# Designing a minibinder against an anti-sigma factor antagonist

The target is an anti-sigma factor antagonist from Clostridiaceae.

Target sequence: MIIETYIQEHIKIVKISGEVNFENYREFGEGLMRSIKGSHNILLDLEGLTYLNSMGLSCIVKAYAFVKKDKRDFKLCALKEPIKKLFTITKLDKMIALYETLEDARSAYKK

Starting binder sequence: MTEEEKLEKAREKNVKKLDEMIELLDKLRKSTKNKKIKKSYTNLFFAAKDSKEELKAMEGMELILVGVLIAQIPFIEVRTKIKKLKKEEANQ

In silico complex, binder last:
Amino acid sequence: MIIETYIQEHIKIVKISGEVNFENYREFGEGLMRSIKGSHNILLDLEGLTYLNSMGLSCIVKAYAFVKKDKRDFKLCALKEPIKKLFTITKLDKMIALYETLEDARSAYKK
Amino acid sequence: MTEEEKLEKAREKNVKKLDEMIELLDKLRKSTKNKKIKKSYTNLFFAAKDSKEELKAMEGMELILVGVLIAQIPFIEVRTKIKKLKKEEANQ
Repeated sequence: MIIETYIQEHIKIVKISGEVNFENYREFGEGLMRSIKGSHNILLDLEGLTYLNSMGLSCIVKAYAFVKKDKRDFKLCALKEPIKKLFTITKLDKMIALYETLEDARSAYKK
Repeated sequence: MTEEEKLEKAREKNVKKLDEMIELLDKLRKSTKNKKIKKSYTNLFFAAKDSKEELKAMEGMELILVGVLIAQIPFIEVRTKIKKLKKEEANQ
């Protein structure tokens, strides 16, 4: 699993690729927490994320909680259907803003 | 019973289930001689411990609800994995 970050128009985009499982969720969680430090609003780009288990989902919730406590916005985009379903059955889709595309999420930040 | 009280009871119930899972996984990882299977049980053991600590630390009704719902997934994932690992161990 790979985490890449870049800044575009005052938003930090965190791109996640690969799989998050019982063997690597701690590495994922630590990398994600490092990537969201600072003062930028956060956009997770999940286009490259092909598998996410419950521990990976917990890592995302923890990151959300940290960013929100820090008074910053936290949005997600480009979830594949199986992963989007995890957000629906856990009601995370009602708590965290999800967008179909990176462009949709960037547009939401400009308003 | 209030919604807050219902939610706290659900959290306590899930924490107790995680405690039982942690205890089982601790016994399995310590008694297993196969190095690969032992590593798999150990990964599950720490995942269950992490899940428990995270659920206990959650603040606010929205996060606690999400935490309780997320906790339902590991009960199935981990049990399924344990059944597989026991079959592999028995076939040695």

All structures and outcomes described here are computed predictions, not experimental measurements.

## The surface around the target's Phe22, Tyr25 and Ser54

The first mutant changes the binder's alanine 47 to valine in helix 2 and glutamate 77 to valine in helix 3. Taken together, these substitutions appear to strongly disfavor predicted binding. In the starting binder, Ala47 nestles among the target's Phe22, Tyr25 and Met55, with a backbone hydrogen bond to Tyr25. Binder Glu77 lies against target Phe22 and hydrogen-bonds to target Ser54. The mutant has no reliable bound structure, and neither valine can be blamed alone. The starting binder remains the working design, the one each new mutant is built from and compared with.

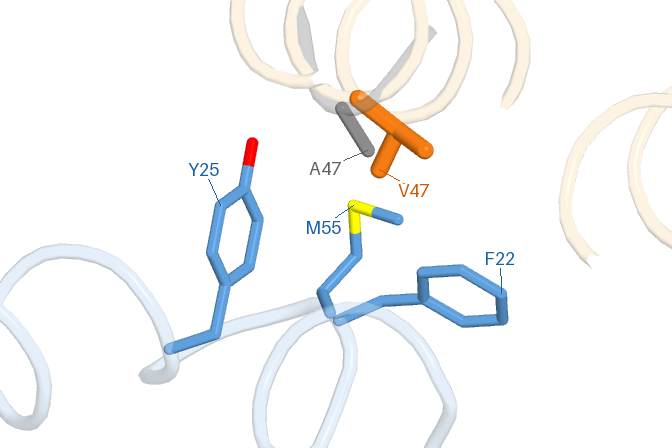
Alanine 47 to valine beside target Phe22, Tyr25 and Met55, with the old side chain gray, the new one orange and target residues blue. In every panel, a dashed line is a polar contact in that particular model; the text counts only contacts that most of the models share.

The next mutant changes glutamate 62 to lysine and glutamate 77 to phenylalanine, both in helix 3. The predicted outcome is a large loss of binding. Binder Glu62 only grazes target Met95, whereas Glu77 makes a hydrogen bond that a phenylalanine ring cannot replace. That makes position 77 a suspect, but the mutant cannot be placed on the target with any certainty.

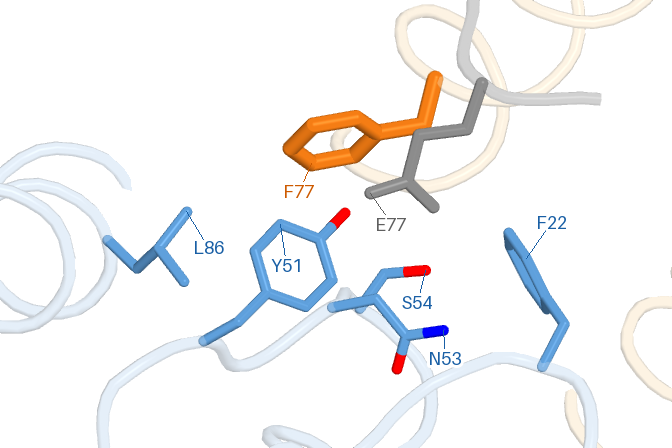
Glutamate 77 to phenylalanine, with target Phe22, Asn53 and Ser54.

Applied to helix 2, aspartate 50 to glutamate is predicted to be highly detrimental to binding. Binder Asp50 rests against target Tyr25, hydrogen-bonds to it and forms a salt bridge with target Arg26. Glutamate keeps the charge and adds just one methylene group, yet no dependable complex emerges. The reach of the carboxylate probably matters here.

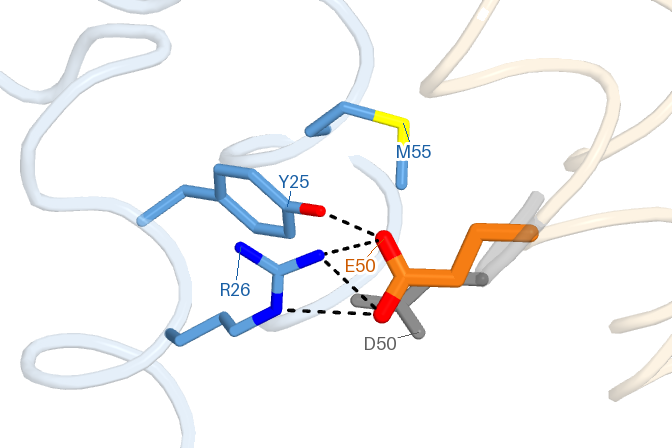
Aspartate 50 to glutamate, with target Tyr25, Arg26 and Met55.

For glutamate 77 to proline, the computed result is a large loss of binding relative to the working design. Proline holds no lasting contact with the target and, lacking a backbone NH, may distort helix 3. Binder Ser51, Leu69 and Ile70 also lose their respective contacts with target Met55, Lys91 and Thr90. A new salt bridge from binder Glu54 to target Lys62 does not compensate.

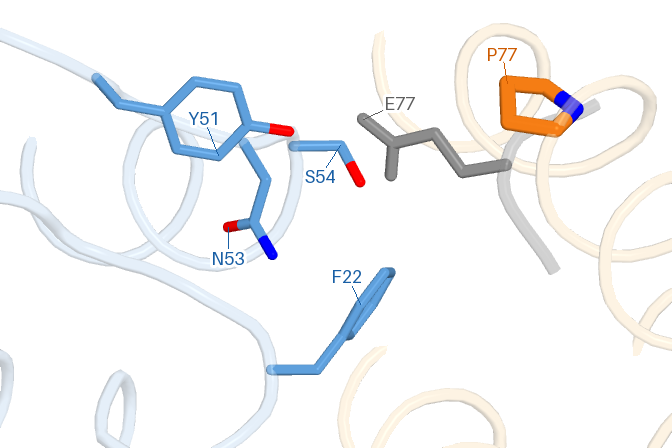
Glutamate 77 to proline, with target Phe22, Asn53 and Ser54.

The effect of alanine 47 to isoleucine on modelled binding is strongly negative. No convincing bound arrangement is found. A plausible reading is that the space among target Phe22, Tyr25 and Met55 suits a methyl group better than a bulky, branched side chain. The working design is still the starting binder.

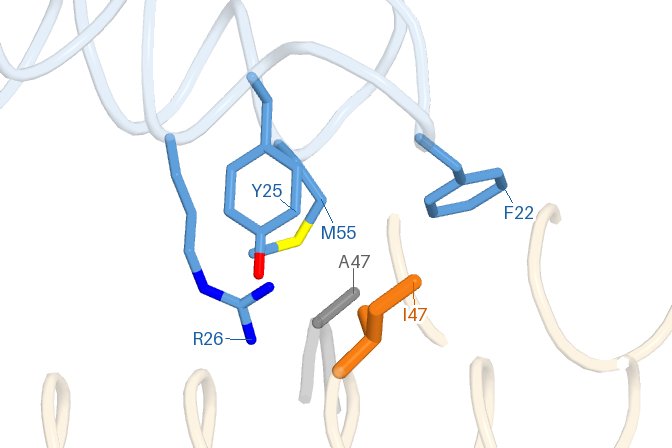
Alanine 47 to isoleucine, with target Phe22, Tyr25 and Met55.

## The target helix from Ser54 to Lys62 and its neighbors

Taken on its own, glutamate 54 to phenylalanine in helix 2 appears to strongly favor predicted binding. The glutamate only brushes target Ser58, while the ring lies across target Ser58, Val61 and Lys62. It probably buries nonpolar surface on the valine and on the lysine's hydrocarbon stem, a reminder that a nearby lysine need not call for an acidic partner. Elsewhere, binder Glu77 settles against target Ser54, and binder Phe46 leaves target Arg26. This mutant becomes the working design.

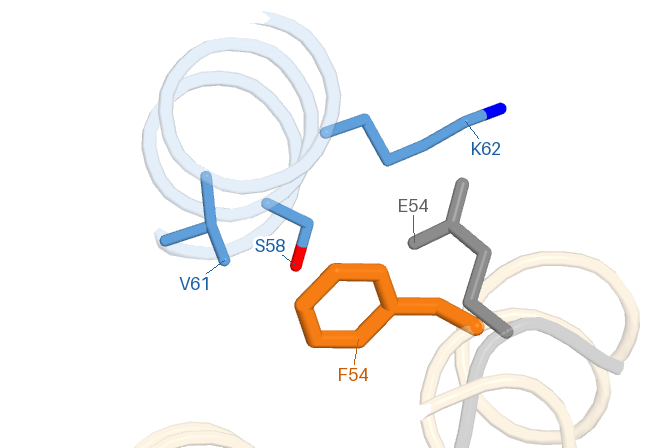
Glutamate 54 to phenylalanine, with target Ser58, Val61 and Lys62.

The expected outcome of isoleucine 70 to valine with glutamate 77 to arginine, both in helix 3, is a large loss of binding. Binder Ile70 reaches target Leu57 and Thr90, but the shorter valine reaches only Thr90. Arginine gives up the glutamate's contact with target Phe22 and its hydrogen bonds to the side chain and backbone of target Ser54, and merely skims target Tyr51 and Leu86. The backbone hydrogen bond from binder Ala47 to target Tyr25 also disappears. Either substitution could account for the loss.

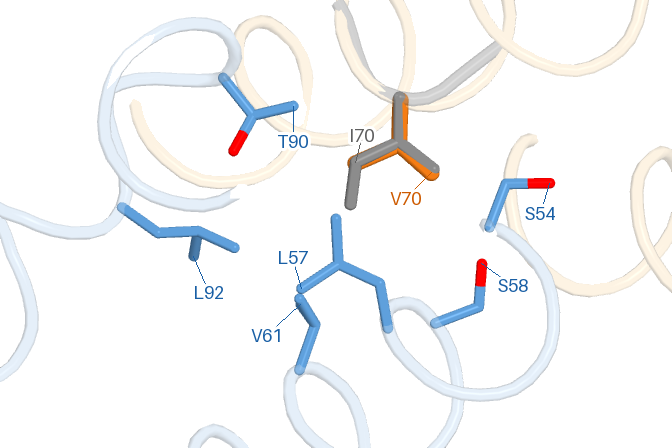
Isoleucine 70 to valine, with target Leu57, Thr90 and their neighbors.

In this binder, glutamate 77 to aspartate is predicted to be very harmful to binding. Aspartate carries the same charge but keeps no stable hold on the target, and binder Glu62 also slips away from target Met95. The shorter side chain seems unable to bring its carboxylate to target Ser54, so a chemically conservative substitution can still be a major geometric one.

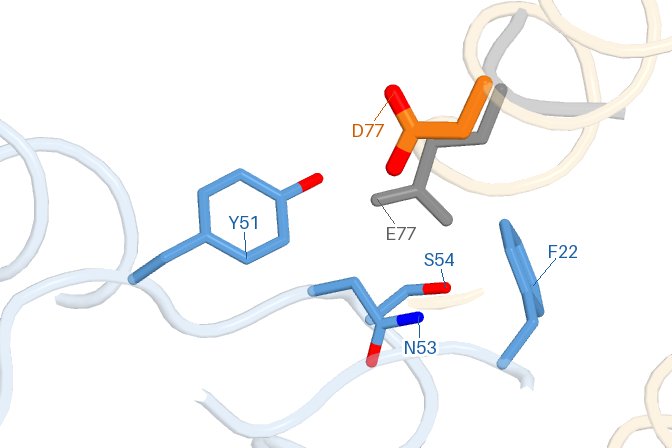
Glutamate 77 to aspartate, with target Phe22, Asn53 and Ser54.

## The target's Tyr25 and Arg26

With aspartate 50 to proline, computed binding falls far below that of the working design. The mutant yields no trustworthy complex. Proline removes the carboxylate that engages target Tyr25 and Arg26, and it interrupts helical hydrogen bonding, so both the interface and helix 2 may suffer.

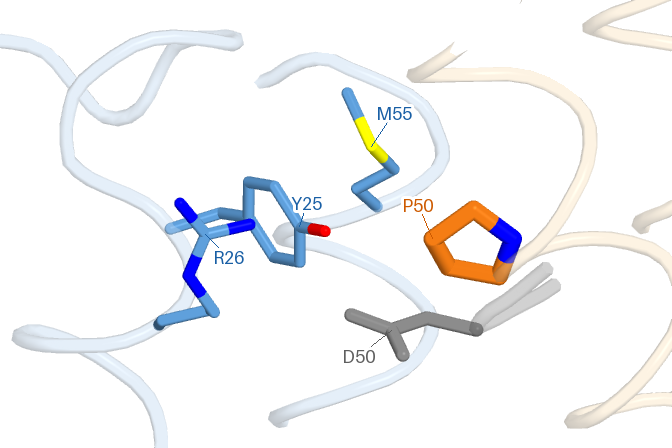
Aspartate 50 to proline, with target Tyr25, Arg26 and Met55.

Aspartate 50 to glutamate now returns, in the binder carrying Phe54. Its predicted effect on binding is negative, though less severe than before. This time glutamate keeps the aspartate's interactions with target Tyr25 and Arg26, but binder Ala47 loses its backbone hydrogen bond to Tyr25. Fitting the longer side chain may shift the local geometry at a neighbor's expense. Aspartate is preferred in both backgrounds and stays.

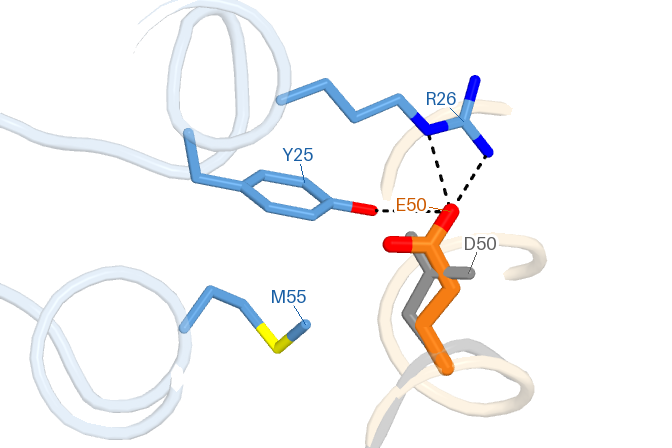
Aspartate 50 to glutamate, beside target Tyr25, Arg26 and Met55.

## The target face spanning Ser54, Val61 and Met95

By itself, isoleucine 73 to proline in helix 3 appears to weigh heavily against predicted binding. Isoleucine sits against target Ser54, which proline scarcely reaches. One helical turn away, binder Glu77 loses its close fit against that serine and its hydrogen bond to the serine's backbone. A proline distortion spreading along the helix would explain both changes.

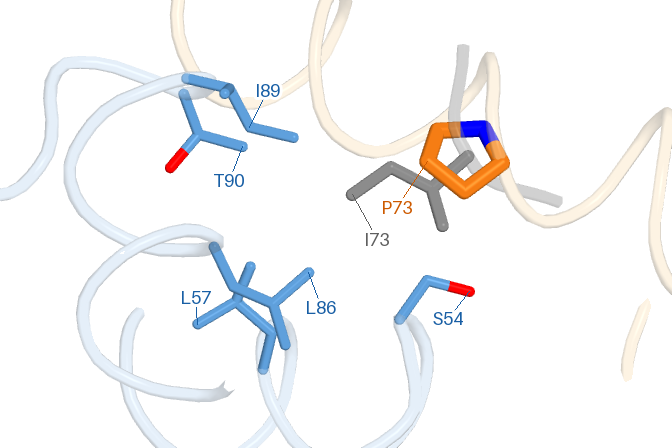
Isoleucine 73 to proline, with target Ser54, Leu57 and Ile89.

The modelled outcome of methionine 58 to alanine, in the loop between helices 2 and 3, is a large loss of binding. Methionine makes only glancing contact with target Val61, and alanine makes none that persists. Binder Leu63 leaves target Met95, while binder Glu62 gains a salt bridge to target Lys68. These contacts do not readily explain so large a loss; the methionine may help support the binder's own shape.

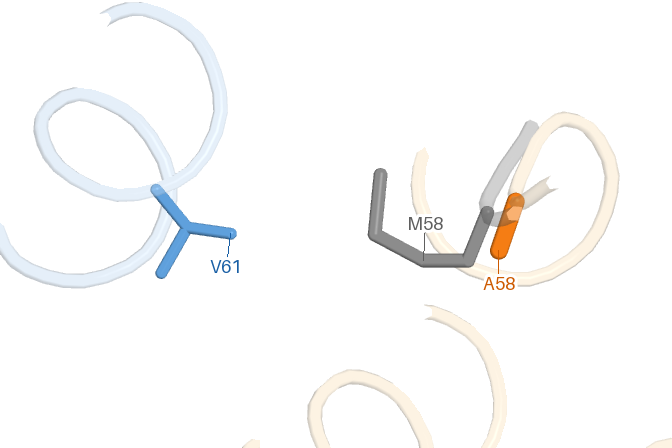
Methionine 58 to alanine, with target Val61.

Applied together, phenylalanine 54 to leucine in helix 2 and leucine 69 to lysine in helix 3 are predicted to be strongly detrimental to binding. Binder Leu54 still meets target Ser58 and Lys62 but misses Val61, which binder Ile70 now touches. Binder Lys69 keeps the contacts with target Thr90 and Lys91, but brings a positive charge near that lysine. Poorer coverage and charge repulsion are both plausible, and this mutant cannot separate them.

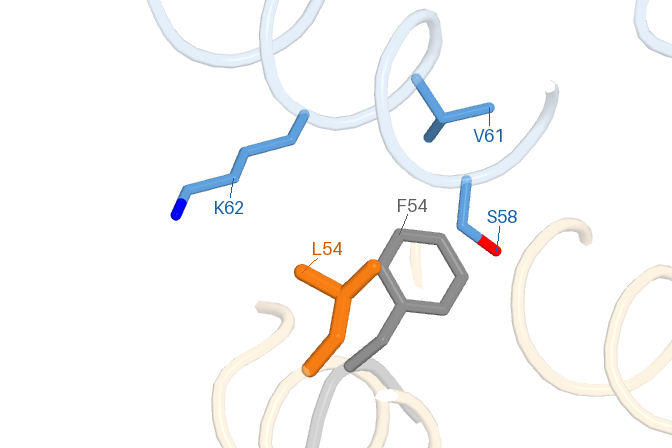
Phenylalanine 54 to leucine, with target Ser58, Val61 and Lys62.

For aspartate 50 to serine combined with glutamate 62 to lysine, the predicted result is much weaker binding than in the working design. Serine touches target Tyr25 and Met55 but lacks the aspartate's hydrogen bond and salt bridge. Helix 2 seems to shift: binder Lys39 and Asn43 replace Leu44 and Ala47 against target Phe22, and Ala47 loses its hydrogen bond to target Tyr25. The new lysine preserves the contact with target Met95. Suspicion therefore falls on the serine, although it is not tested alone.

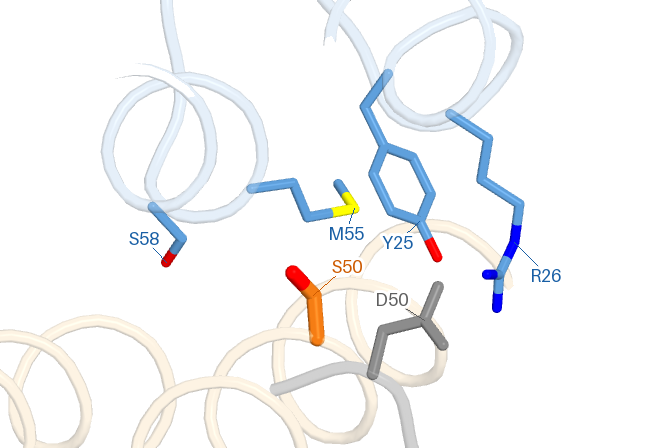
Aspartate 50 to serine, with target Tyr25, Arg26 and Met55.

The computed effect of isoleucine 70 to asparagine on binding is sharply negative. Asparagine gains a hydrogen bond to target Ser58 but abandons the isoleucine's contacts with target Leu57 and Thr90. Burying an amide means stripping water from it, and the new bond probably cannot repay both that cost and the lost nonpolar contact.

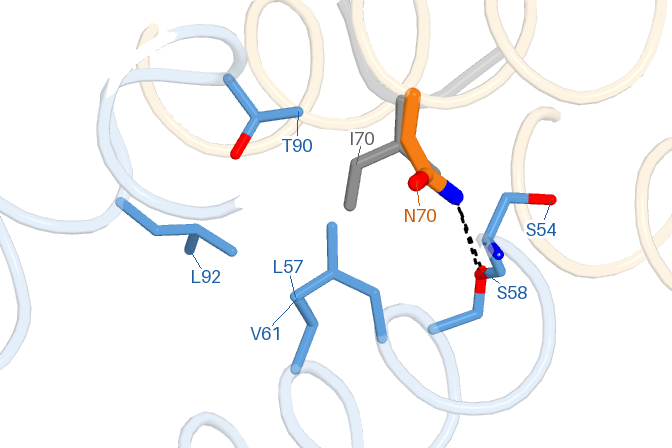
Isoleucine 70 to asparagine, with target Leu57, Ser58 and Thr90.

## The target's Phe22 and Met55

Taken alone, leucine 44 to glutamine in helix 2 appears to strongly disfavor modelled binding. Leucine lies against the ring of target Phe22, whereas the mutant's position on the target is uncertain. A polar amide is presumably a poor cover for this aromatic surface.

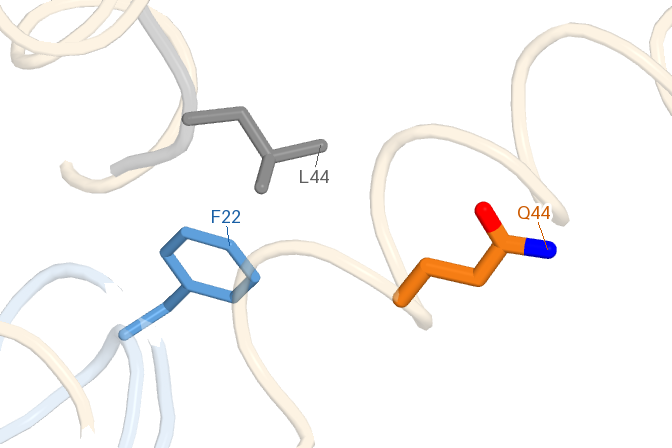
Leucine 44 to glutamine beside target Phe22, with the mutant overlaid on the earlier design's pose.

The predicted outcome of alanine 47 to phenylalanine in helix 2, with valine 66 to phenylalanine in helix 3, is a large loss of binding. Binder Phe47 keeps the alanine's neighbors and adds target Asn53, but the backbone hydrogen bond to target Tyr25 is gone. Binder Phe66 retains target Leu92 and Met95 while losing Val61, and binder Leu63 parts from Met95. Either ring may prop the surfaces apart. The working design still differs from the start only by Phe54.

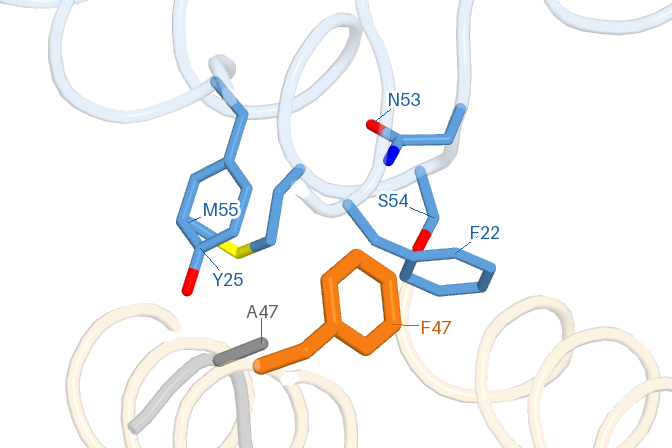
Alanine 47 to phenylalanine, with target Phe22, Tyr25, Asn53 and Met55.

Applied to this binder, serine 51 to methionine in helix 2 and proline 74 to phenylalanine in helix 3 are predicted to be beneficial for binding. Methionine keeps the serine's contact with target Met55 and adds target Ser54. Phenylalanine extends the proline's contact with Ser54 to target Phe22 and Met55. Binder Ile70 also reaches target Ser54, and binder Glu77 reaches target Asn53. The larger side chains probably fill spare room, and removing proline may steady the helix, but the credit belongs to the pair. Both join Phe54 in the working design.

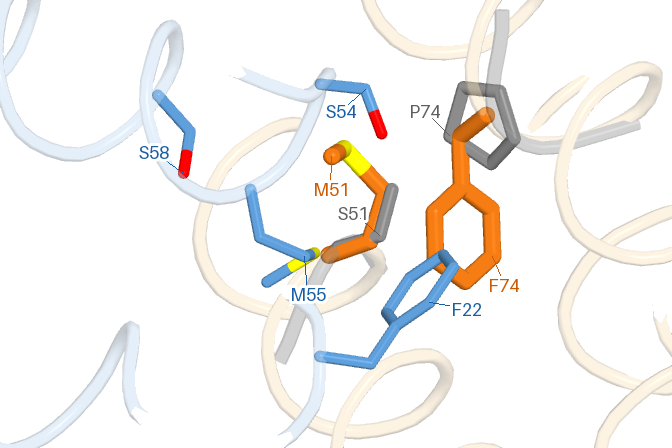
Proline 74 to phenylalanine and serine 51 to methionine, with target Phe22, Ser54, Met55 and Ser58.

For leucine 44 to isoleucine, predicted binding is roughly on a par with the working design. Isoleucine maintains the contact with target Phe22, although binder Val78 loses its own. Set beside the glutamine mutant, this suggests that nonpolar character matters more here than exact shape. With no clear gain, leucine stays.

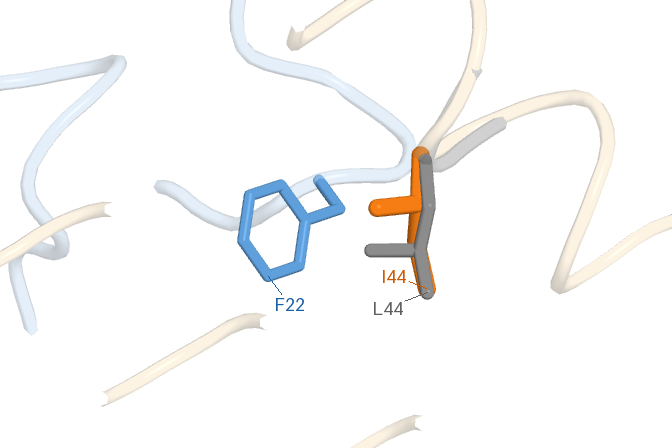
Leucine 44 to isoleucine, with target Phe22.

## The interface as a whole

The best design overall carries serine 51 to methionine, glutamate 54 to phenylalanine and proline 74 to phenylalanine. It is predicted to bind far better than the starting binder, and its interface is modelled with confidence.

Final binder sequence: MTEEEKLEKAREKNVKKLDEMIELLDKLRKSTKNKKIKKSYTNLFFAAKDMKEFLKAMEGMELILVGVLIAQIFFIEVRTKIKKLKKEEANQ

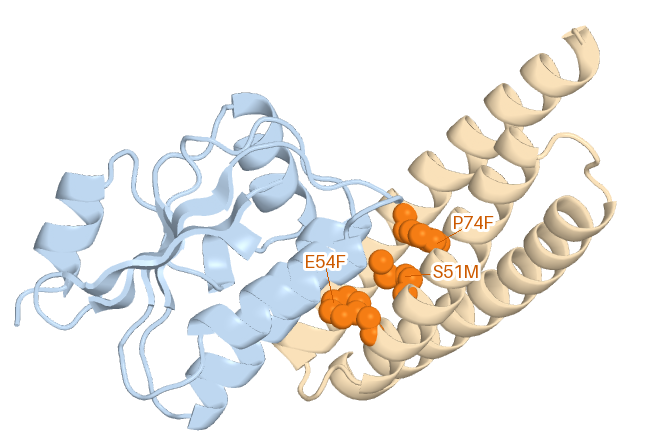
The final complex, with the target pale blue, the binder pale orange and the side chains that differ from the start as orange spheres.

The predictions favor broad nonpolar coverage of this target. An aromatic ring at binder position 54 covers target Ser58, Val61 and Lys62, while binder Met51 and Phe74, supported only as a pair, fill in around target Phe22, Ser54 and Met55. Binder position 44 takes leucine or isoleucine against target Phe22, and position 70 suits isoleucine against target Leu57 and Thr90. Binder Leu63, Val66, Leu69 and Ile73 continue this surface along the target's Ile89 to Met95 stretch.

They also favor a precise fit at the polar contacts: a small alanine at binder position 47 beside target Tyr25, aspartate at 50 for target Tyr25 and Arg26, and glutamate at 77 for target Ser54. In the binder, they argue against exchanging one of those acids for the other, adding bulk at 47, placing polar amides at 44 or 70, trimming Met58 to alanine, or introducing proline into the contacting helices.